Student: How does a binder grip a site where exposed aromatic and aliphatic side chains sit among polar groups and bare backbone?

Tutor: It has to cover the greasy parts without stranding polar groups that lose their water. Here the site is a patch of loops and strands on prepilin peptidase-dependent protein A from Gammaproteobacteria, and the binder is a nanobody. All structures and binding effects are computed estimates, untested by experiment.

Student: I have both sequences, numbered sequentially along each chain rather than by an antibody scheme.

Target: MQSFFAYLAGKAIFRRRARANRRGILDAMNREHGYTLMETLVTLTLMMILSVGGLYGWQRWQQQQRLWQTAVQVRDFLLFLRDDANAYNRDRVLRVGQDEVGWCLSAEGEGPDCASGTSFTLRPRWPGITLAGVTPGLGFYGLRSTAWAGNLRLQSAAGSWSIVISHWGRIRLCRSDSAGGCQ

Starting nanobody: EVQLQASGGGFVQPGGSLRLSCAASGSTSSVFNIGWFRQAPGKEREFVSAINTFNPRISYYADSVKGRFTISRDNSKNTVYLQMNSLRAEDTATYYCAPQSDGSYEYDYDYWGQGTQVTVSS

Predicted complex (target, then binder):
């Protein structure tokens, strides 16, 4: 007898709680619609501001990485030319080529400029990186480990890097030509 | 502080020869290369030739002057020479010499001075 009434009472309590939860949800939506609309506009505005700032930061970071990776690529190419000049007792004088695609670096005396497929020609991987300056005659001169001191300057919207060659063939990366900023 | 003075310019007929001098004075120990540049009226300065001050056998020439011009150095006088042969009308310009130090990507324009005029005309 008591089990039957407890069973029915349990069902009534459950139904009352379910209805209260549904009404509370609807009331919250209705009560906040005008006030929530103003809060929603402020939240969307803040999210748009943060999203623009985040995209700008990502694009700036990516452009900086591309510039730096291009500087490393040029340094490694120069290291290769130095090692080649020393190993084979020959001169590797750097030439700057230009074609419809962009600039390239080529070692003197090894066929056409900017031709693809040779290890003595370098092209940048990304557009928007310019070769702002190259010391005339820059290169490596035979087994004596003699180098023409000078630099290459790479420039983009993200800034600039210089690749600096000392008289003895030491190659360094320098940011923005600052005297103390070399690695 | 290094000081460079260019001299030896003049008038010459096409096919003629001139020898320019670049006398260096002051602190030359940090100068690794000495370069010759020229500027014609209304044009930008262009590279002509350069020589390594440590090893005078190491020199470089612009394509427009290769085979006609010879750069050399006299250590006893601390002077760099540019021998210009087979001169052409397009070689008419003011010629400058400038130093280059290790760790710099430019020749030092502050030492370019007045230069020396070379005029090639019939």
């Amino acid at each position: 007898m008591q089990s039957f009434f407890a069973y029915l009472a349990g069902k009534a309590i459950f139904r009352r709680r379910a209805r209260a939860n549904r009404r509370g949800i609807l009331d919250a939506m209705n009560r906040e619609h005008g006030y929530t609309l103003m809060e929603t506009l402020v939240t969307l505005t803040l999210m748009m501001i943060l999203s623009v700032g985040g995209l700008y930061g990502w694009q700036r970071w990516q452009q900086q990485q591309r510039l730096w990776q291009t500087a490393v690529q040029v340094r490694d190419f120069l290291l290769f030319l130095r090692d080649d000049a020393n190993a084979y007792n020959r001169d590797r004088v750097l030439r700057v080529g230009q074609d419809e695609v962009g600039w390239c670096l080529s070692a003197e005396g090894e066929g056409p400029d900017c031709a693809s497929g040779t290890s003595f020609t370098l092209r940048p991987r990304w557009p928007g990186i310019t070769l702002a300056g190259v010391t005339p005659g820059l290169g490596f001169y035979g087994l004596r480990s003699t180098a023409w001191a000078g630099n290459l300057r790479l420039q983009s919207a993200a800034g600039s890097w210089s690749i600096v060659i000392s008289h003895w063939g030491r190659i360094r990366l320098c940011r923005s030509d600052s005297a103390g900023g070399c690695q | 502080e290094v000081q460079l003075q260019a001299s030896g310019g003049g008038f010459v007929q096409p096919g003629g020869s001139l020898r320019l001098s670049c006398a260096a004075s002051g602190s030359t120990s940090s100068v690794f290369n000495i370069g010759w540049f020229r500027q014609a009226p209304g044009k930008e300065r262009e590279f002509v030739s350069a020589i390594n001050t440590f090893n005078p056998r190491i020199s470089y020439y612009a394509d427009s002057v290769k085979g006609r011009f010879t750069i050399s150095r006299d250590n006893s006088k601390n002077t760099v020479y540019l021998q210009m042969n087979s001169l052409r009308a397009e070689d008419t310009a003011t010629y400058y010499c400038a130093p280059q130090s290790d760790g710099s990507y430019e020749y030092d324009y502050d030492y370019w001075g007045q230069g020396t005029q070379v005029t090639v005309s019939s």

Where do they meet?

Tutor: The binder's Asn33, Ala50 and Ile58 gather around target Trp148. Its framework residues Phe47 and Tyr60 rest on target Pro136, Phe32 meets target His167, and the CDR3 loop lies by target Asn151 and Ser166.

Student: Is the F32W candidate predicted to bind less well than the starting design?

Tutor: No, about as well. In CDR1, Phe32 touches target His167, and the larger tryptophan also reaches target Ala149 and Ser166. Elsewhere, binder Tyr60 meets target Trp148 and the backbone of binder Tyr105 hydrogen-bonds to target Asn151. The added contacts bring no clear benefit, so Phe32 stays.

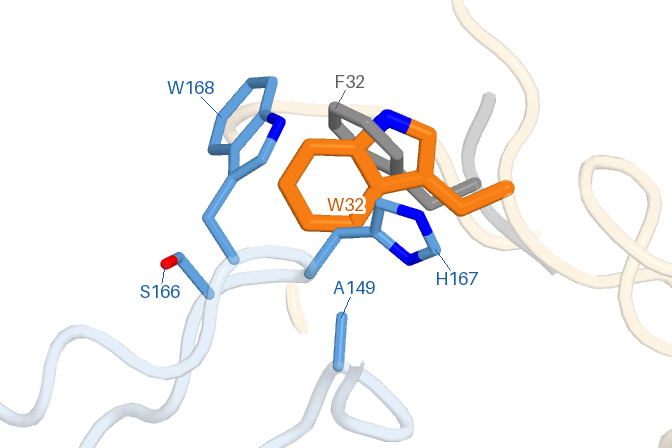
F32W by target Ala149, Ser166, His167 and Trp168, with the old side chain gray, the new one orange and target residues blue. In every panel, a dashed line is a polar contact in that particular model; a bond that most other predictions lack is treated as absent in the text.

Student: Real talk, is A50V bad news for predicted binding?

Tutor: Yes, it suffers badly. Ala50 in CDR2 sits against target Trp148, and with valine no reliable binding arrangement emerges. Valine is more hydrophobic, but its branch probably takes space the indole ring needs.

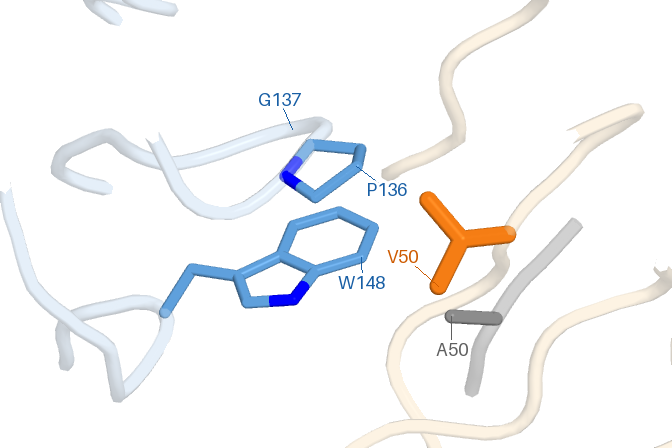
A50V with target Pro136, Gly137 and Trp148.

Student: Could you assess whether N33Q makes a better or worse binder in the model?

Tutor: A far better one. Both amides at this CDR1 position lie against target Trp148, while binder Phe32 now reaches target Ala149 and binder Tyr60 reaches Trp148. Glutamine's extra methylene may let the binder settle more snugly around the ring. This becomes the running best.

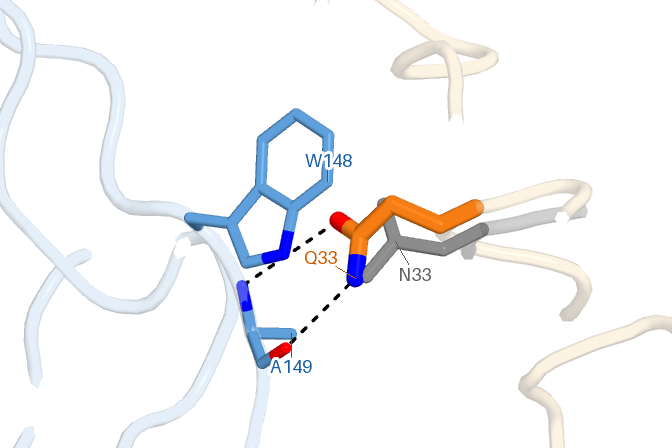
N33Q beside target Trp148 and Ala149.

Student: Is the A50T candidate expected to bind less well than the running best?

Tutor: Yes, far less well. Alanine's contact with target Trp148 gives way to a complex that cannot be placed with confidence. Threonine is polar and valine is not, but both branch at the beta carbon, which points to bulk as the problem.

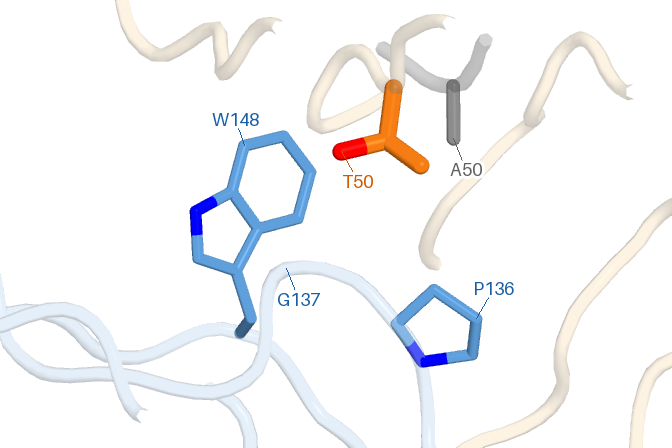
A50T with target Pro136, Gly137 and Trp148.

Student: Does S59P spell trouble for predicted binding?

Tutor: Yes, it falls sharply. Ser59 in CDR2 only grazes target Trp148, and proline makes no lasting contact. Binder Gln33 gains a hydrogen bond to Trp148, but Phe32 loses target Ala149 and Ile58 loses target Thr146. Proline restricts the backbone and removes its NH, which may disturb neighboring residues.

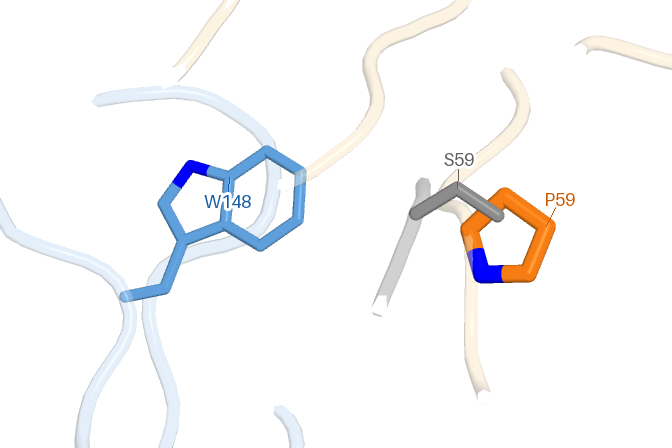
S59P near target Trp148.

Student: Would N52L give a better or worse binder, as modeled?

Tutor: A much worse one. Asn52 in CDR2 rests against target Trp148, whereas the leucine candidate has no dependable placement. The residues are similar in size, so the amide's flat shape or its ability to hydrogen-bond may be what matters.

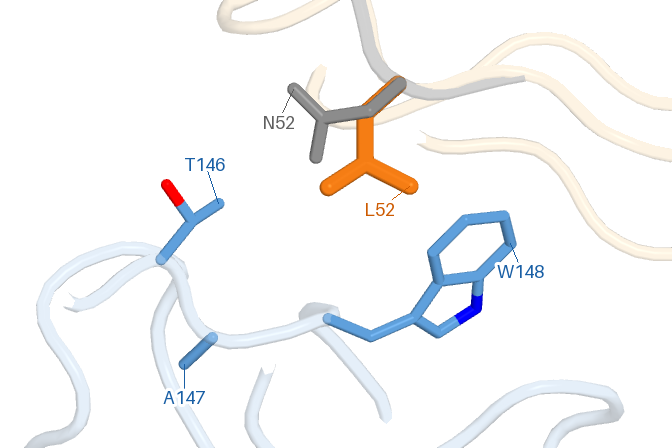
N52L laid onto the earlier design's pose, with target Thr146, Ala147 and Trp148.

Student: Does F54N+G103I bind less well than the running best in the predictions?

Tutor: Yes, less well. Phe54 in CDR2 leans on target His167, a contact asparagine gives up, and binder Phe32 loses target Ala149. In CDR3, neither Gly103 nor isoleucine holds a contact. Losing the ring is a plausible cost, but the mutations cannot be judged separately.

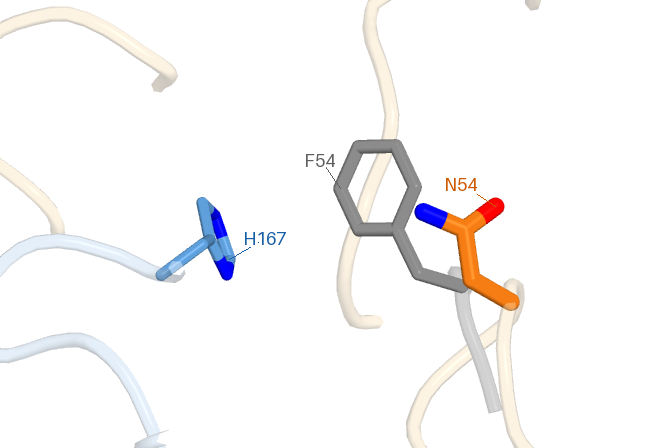
F54N near target His167.

Student: Is I51Y bad news for computed binding?

Tutor: Yes, very bad. Either side chain at this CDR2 position just brushes target Trp148, but the binder shifts. Its Gln33 gains a hydrogen bond to Trp148 and its Tyr105 meets target Arg172, while Phe32 loses target Ala149 and Ile58 loses target Thr146. This position usually faces into a nanobody's fold, so tyrosine may distort the binding surface from beneath.

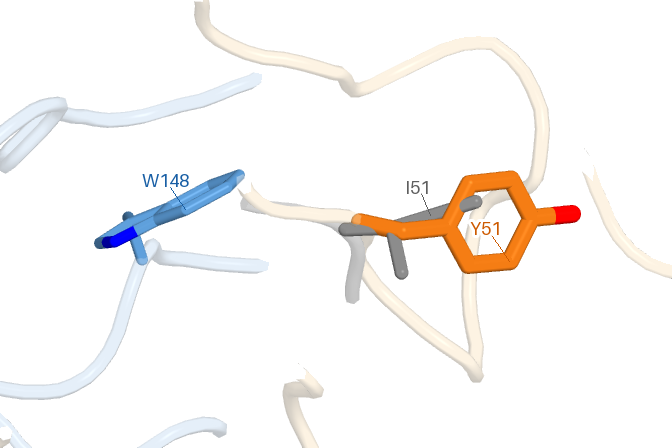
I51Y near target Trp148.

Student: How would you assess N52Y+Y107S, as a better or worse predicted binder?

Tutor: Far worse. Binder Asn52 lies on target Trp148, and Tyr107 in CDR3 skims target Thr135 and Trp148. With both replaced, no convincing complex forms. Together with the leucine result, this suggests position 52 suits a compact amide, though losing Tyr107 may contribute.

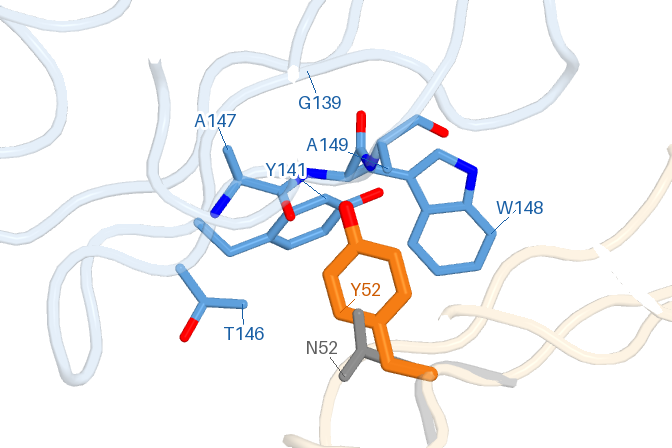
N52Y laid onto the earlier design's pose, with target Gly139, Tyr141, Thr146, Ala147, Trp148 and Ala149.

Student: Is I58L+S59Y predicted to bind less well than the running best?

Tutor: Yes, less well. Ile58 in CDR2 touches target Tyr141, Thr146 and Trp148, and leucine keeps the aromatics but misses Thr146. Tyr59, like serine, hardly reaches Trp148. Binder Tyr60 gains a hydrogen bond to target Arg95, while Phe32 loses target Ala149. Isoleucine's shape may fit better, but either mutation could be responsible.

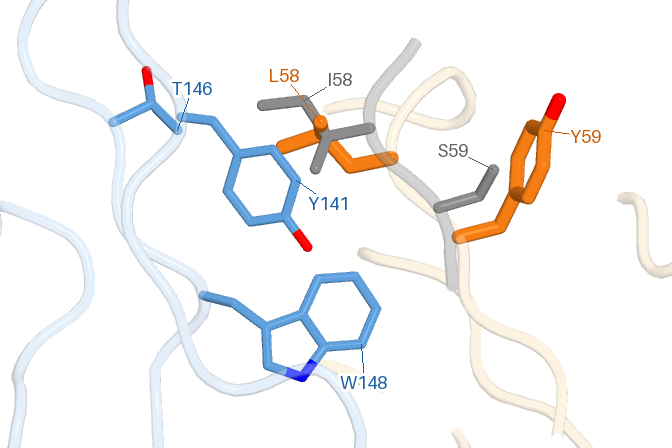
I58L+S59Y with target Tyr141, Thr146 and Trp148.

Student: Real talk, does Q33N+Y105W hurt binding in the model?

Tutor: Yes, severely. Binder Gln33 covers target Trp148, and Tyr105 in CDR3 spreads over target Ala149, Gly150, Val164 and Ser166. The candidate has no trustworthy arrangement. Returning to asparagine undoes an earlier gain, but the starting design docks with it, so tryptophan's bulk may add to the damage.

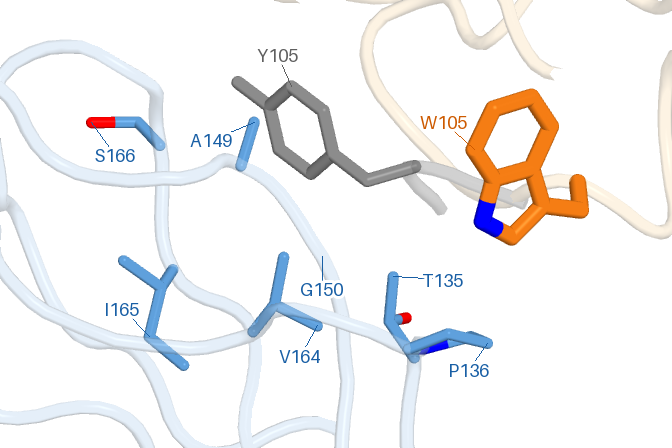
Y105W laid onto the earlier design's pose, with target Thr135, Pro136, Ala149, Gly150, Val164, Ile165 and Ser166.

Student: Could you say whether Q33Y+S59A makes a better or worse binder by prediction?

Tutor: A far worse one. Binder Gln33 lies against target Trp148 and Ser59 at its fringe, and after the swap the binder's position is unresolved. A rigid ring may not fit where flexible glutamine does, although the loss of serine could also matter.

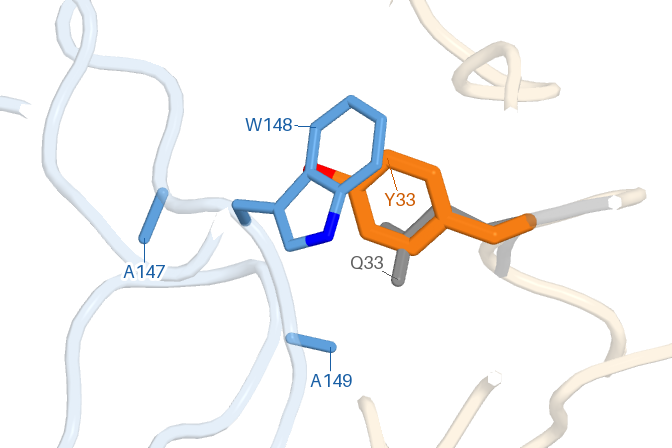
Q33Y laid onto the earlier design's pose, with target Ala147, Trp148 and Ala149.

Student: Is G103A+Y105L expected to bind less well than the running best?

Tutor: No, it is predicted to bind better. Where binder Gly103 has no stable contact, alanine touches target Ala149 and Gly150, and its backbone hydrogen-bonds with target Asn151, including that residue's backbone. Leu105 gives up tyrosine's broad contact and only brushes Asn151. Binder Ser104 now meets target Val164, while Gln100 loses a hydrogen bond to the backbone of target Ala149.

CDR3 seems to resettle, with a small residue bringing its backbone close to the target strand. Isoleucine at 103 makes no such contact in the earlier candidate, but neither mutation here is tested alone. Both carry forward in the new running best.

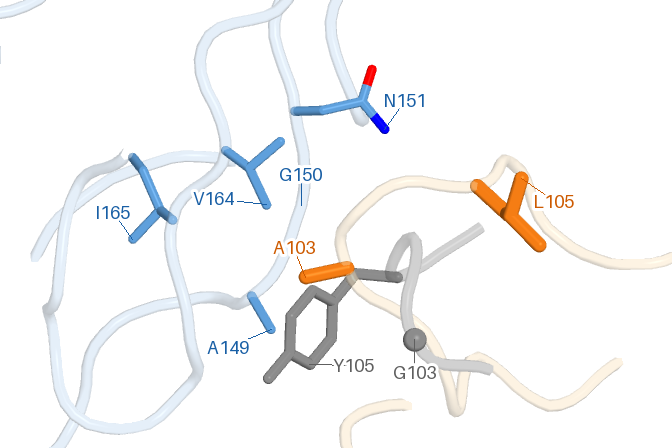
G103A+Y105L, with the old binder laid onto the new pose, beside target Ala149, Gly150, Asn151, Val164 and Ile165.

Student: Is S59N bad news for predicted binding?

Tutor: Yes, it drops steeply. Binder Ser59 grazes target Tyr141 and Trp148, and asparagine grazes only Trp148. So small a change in contacts does not explain the loss. Every candidate replacing this serine fares worse, which hints at a role in shaping CDR2.

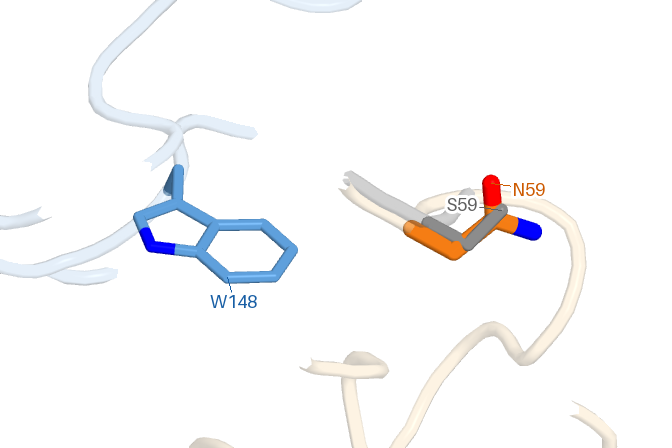
S59N near target Trp148.

Student: Does R57E turn this into a better or worse binder in the model?

Tutor: A better one. Arg57 in CDR2 has no consistent contact, whereas glutamate lies against target Leu143. Binder Ile58 also reaches Leu143, and Asn55 gains a hydrogen bond to target Thr146. The loop appears to sit closer, perhaps helped by shedding a positive charge near target Arg144, though no salt bridge appears there. This mutation is kept.

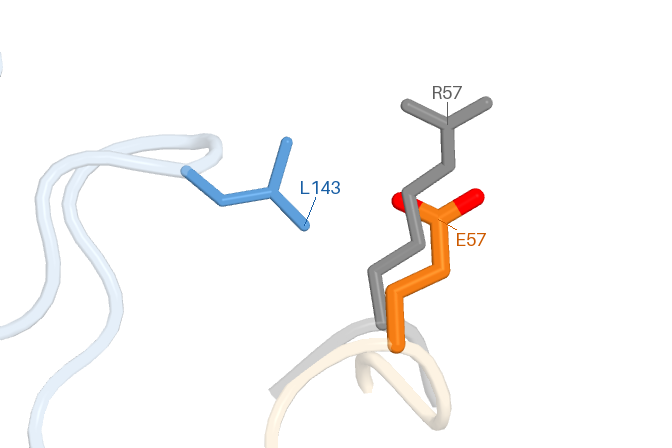
R57E beside target Leu143.

Student: Which design comes out best overall?

Tutor: The one carrying N33Q+R57E+G103A+Y105L. It has a confidently modeled interface and is predicted to bind far better than the start.

Final nanobody: EVQLQASGGGFVQPGGSLRLSCAASGSTSSVFQIGWFRQAPGKEREFVSAINTFNPEISYYADSVKGRFTISRDNSKNTVYLQMNSLRAEDTATYYCAPQSDASLEYDYDYWGQGTQVTVSS

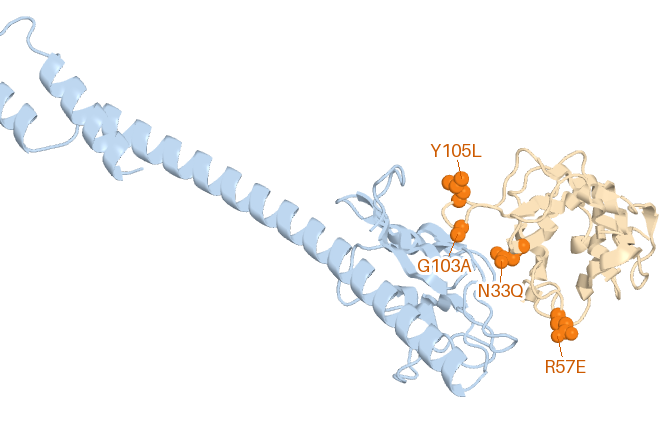
The final complex, with the target pale blue, the binder pale orange and side chains that differ from the start as orange spheres.

Student: So what does this target want from a binder?

Tutor: The predictions favor a close fit around target Trp148, built from small Ala50, the amides of Gln33 and Asn52, branched Ile58 and aromatic Tyr60. In the final model, Gln33 also hydrogen-bonds to the backbone of target Ala149. Around that center, binder Phe32 and Phe54 cover target His167, while Phe47 and Tyr60 cover target Pro136.

At the edges, they favor glutamate at binder position 57 beside target Leu143, and Ala103 paired with Leu105, bringing the CDR3 backbone against target Asn151. Binder Asp63 and Glu106 form salt bridges with target Arg95 and Arg153, respectively, though no candidate tests them, and binder Lys66 remains near the like-charged Arg95.

They disfavor branching at binder position 50, tyrosine at 51, hydrophobic replacements at 52, shortening Gln33 and replacing Ser59. Large rings at 33 and 105 are suspect, though they appear only in paired mutations. Overall, the models favor side chains that fit closely over ones that simply add hydrophobic bulk.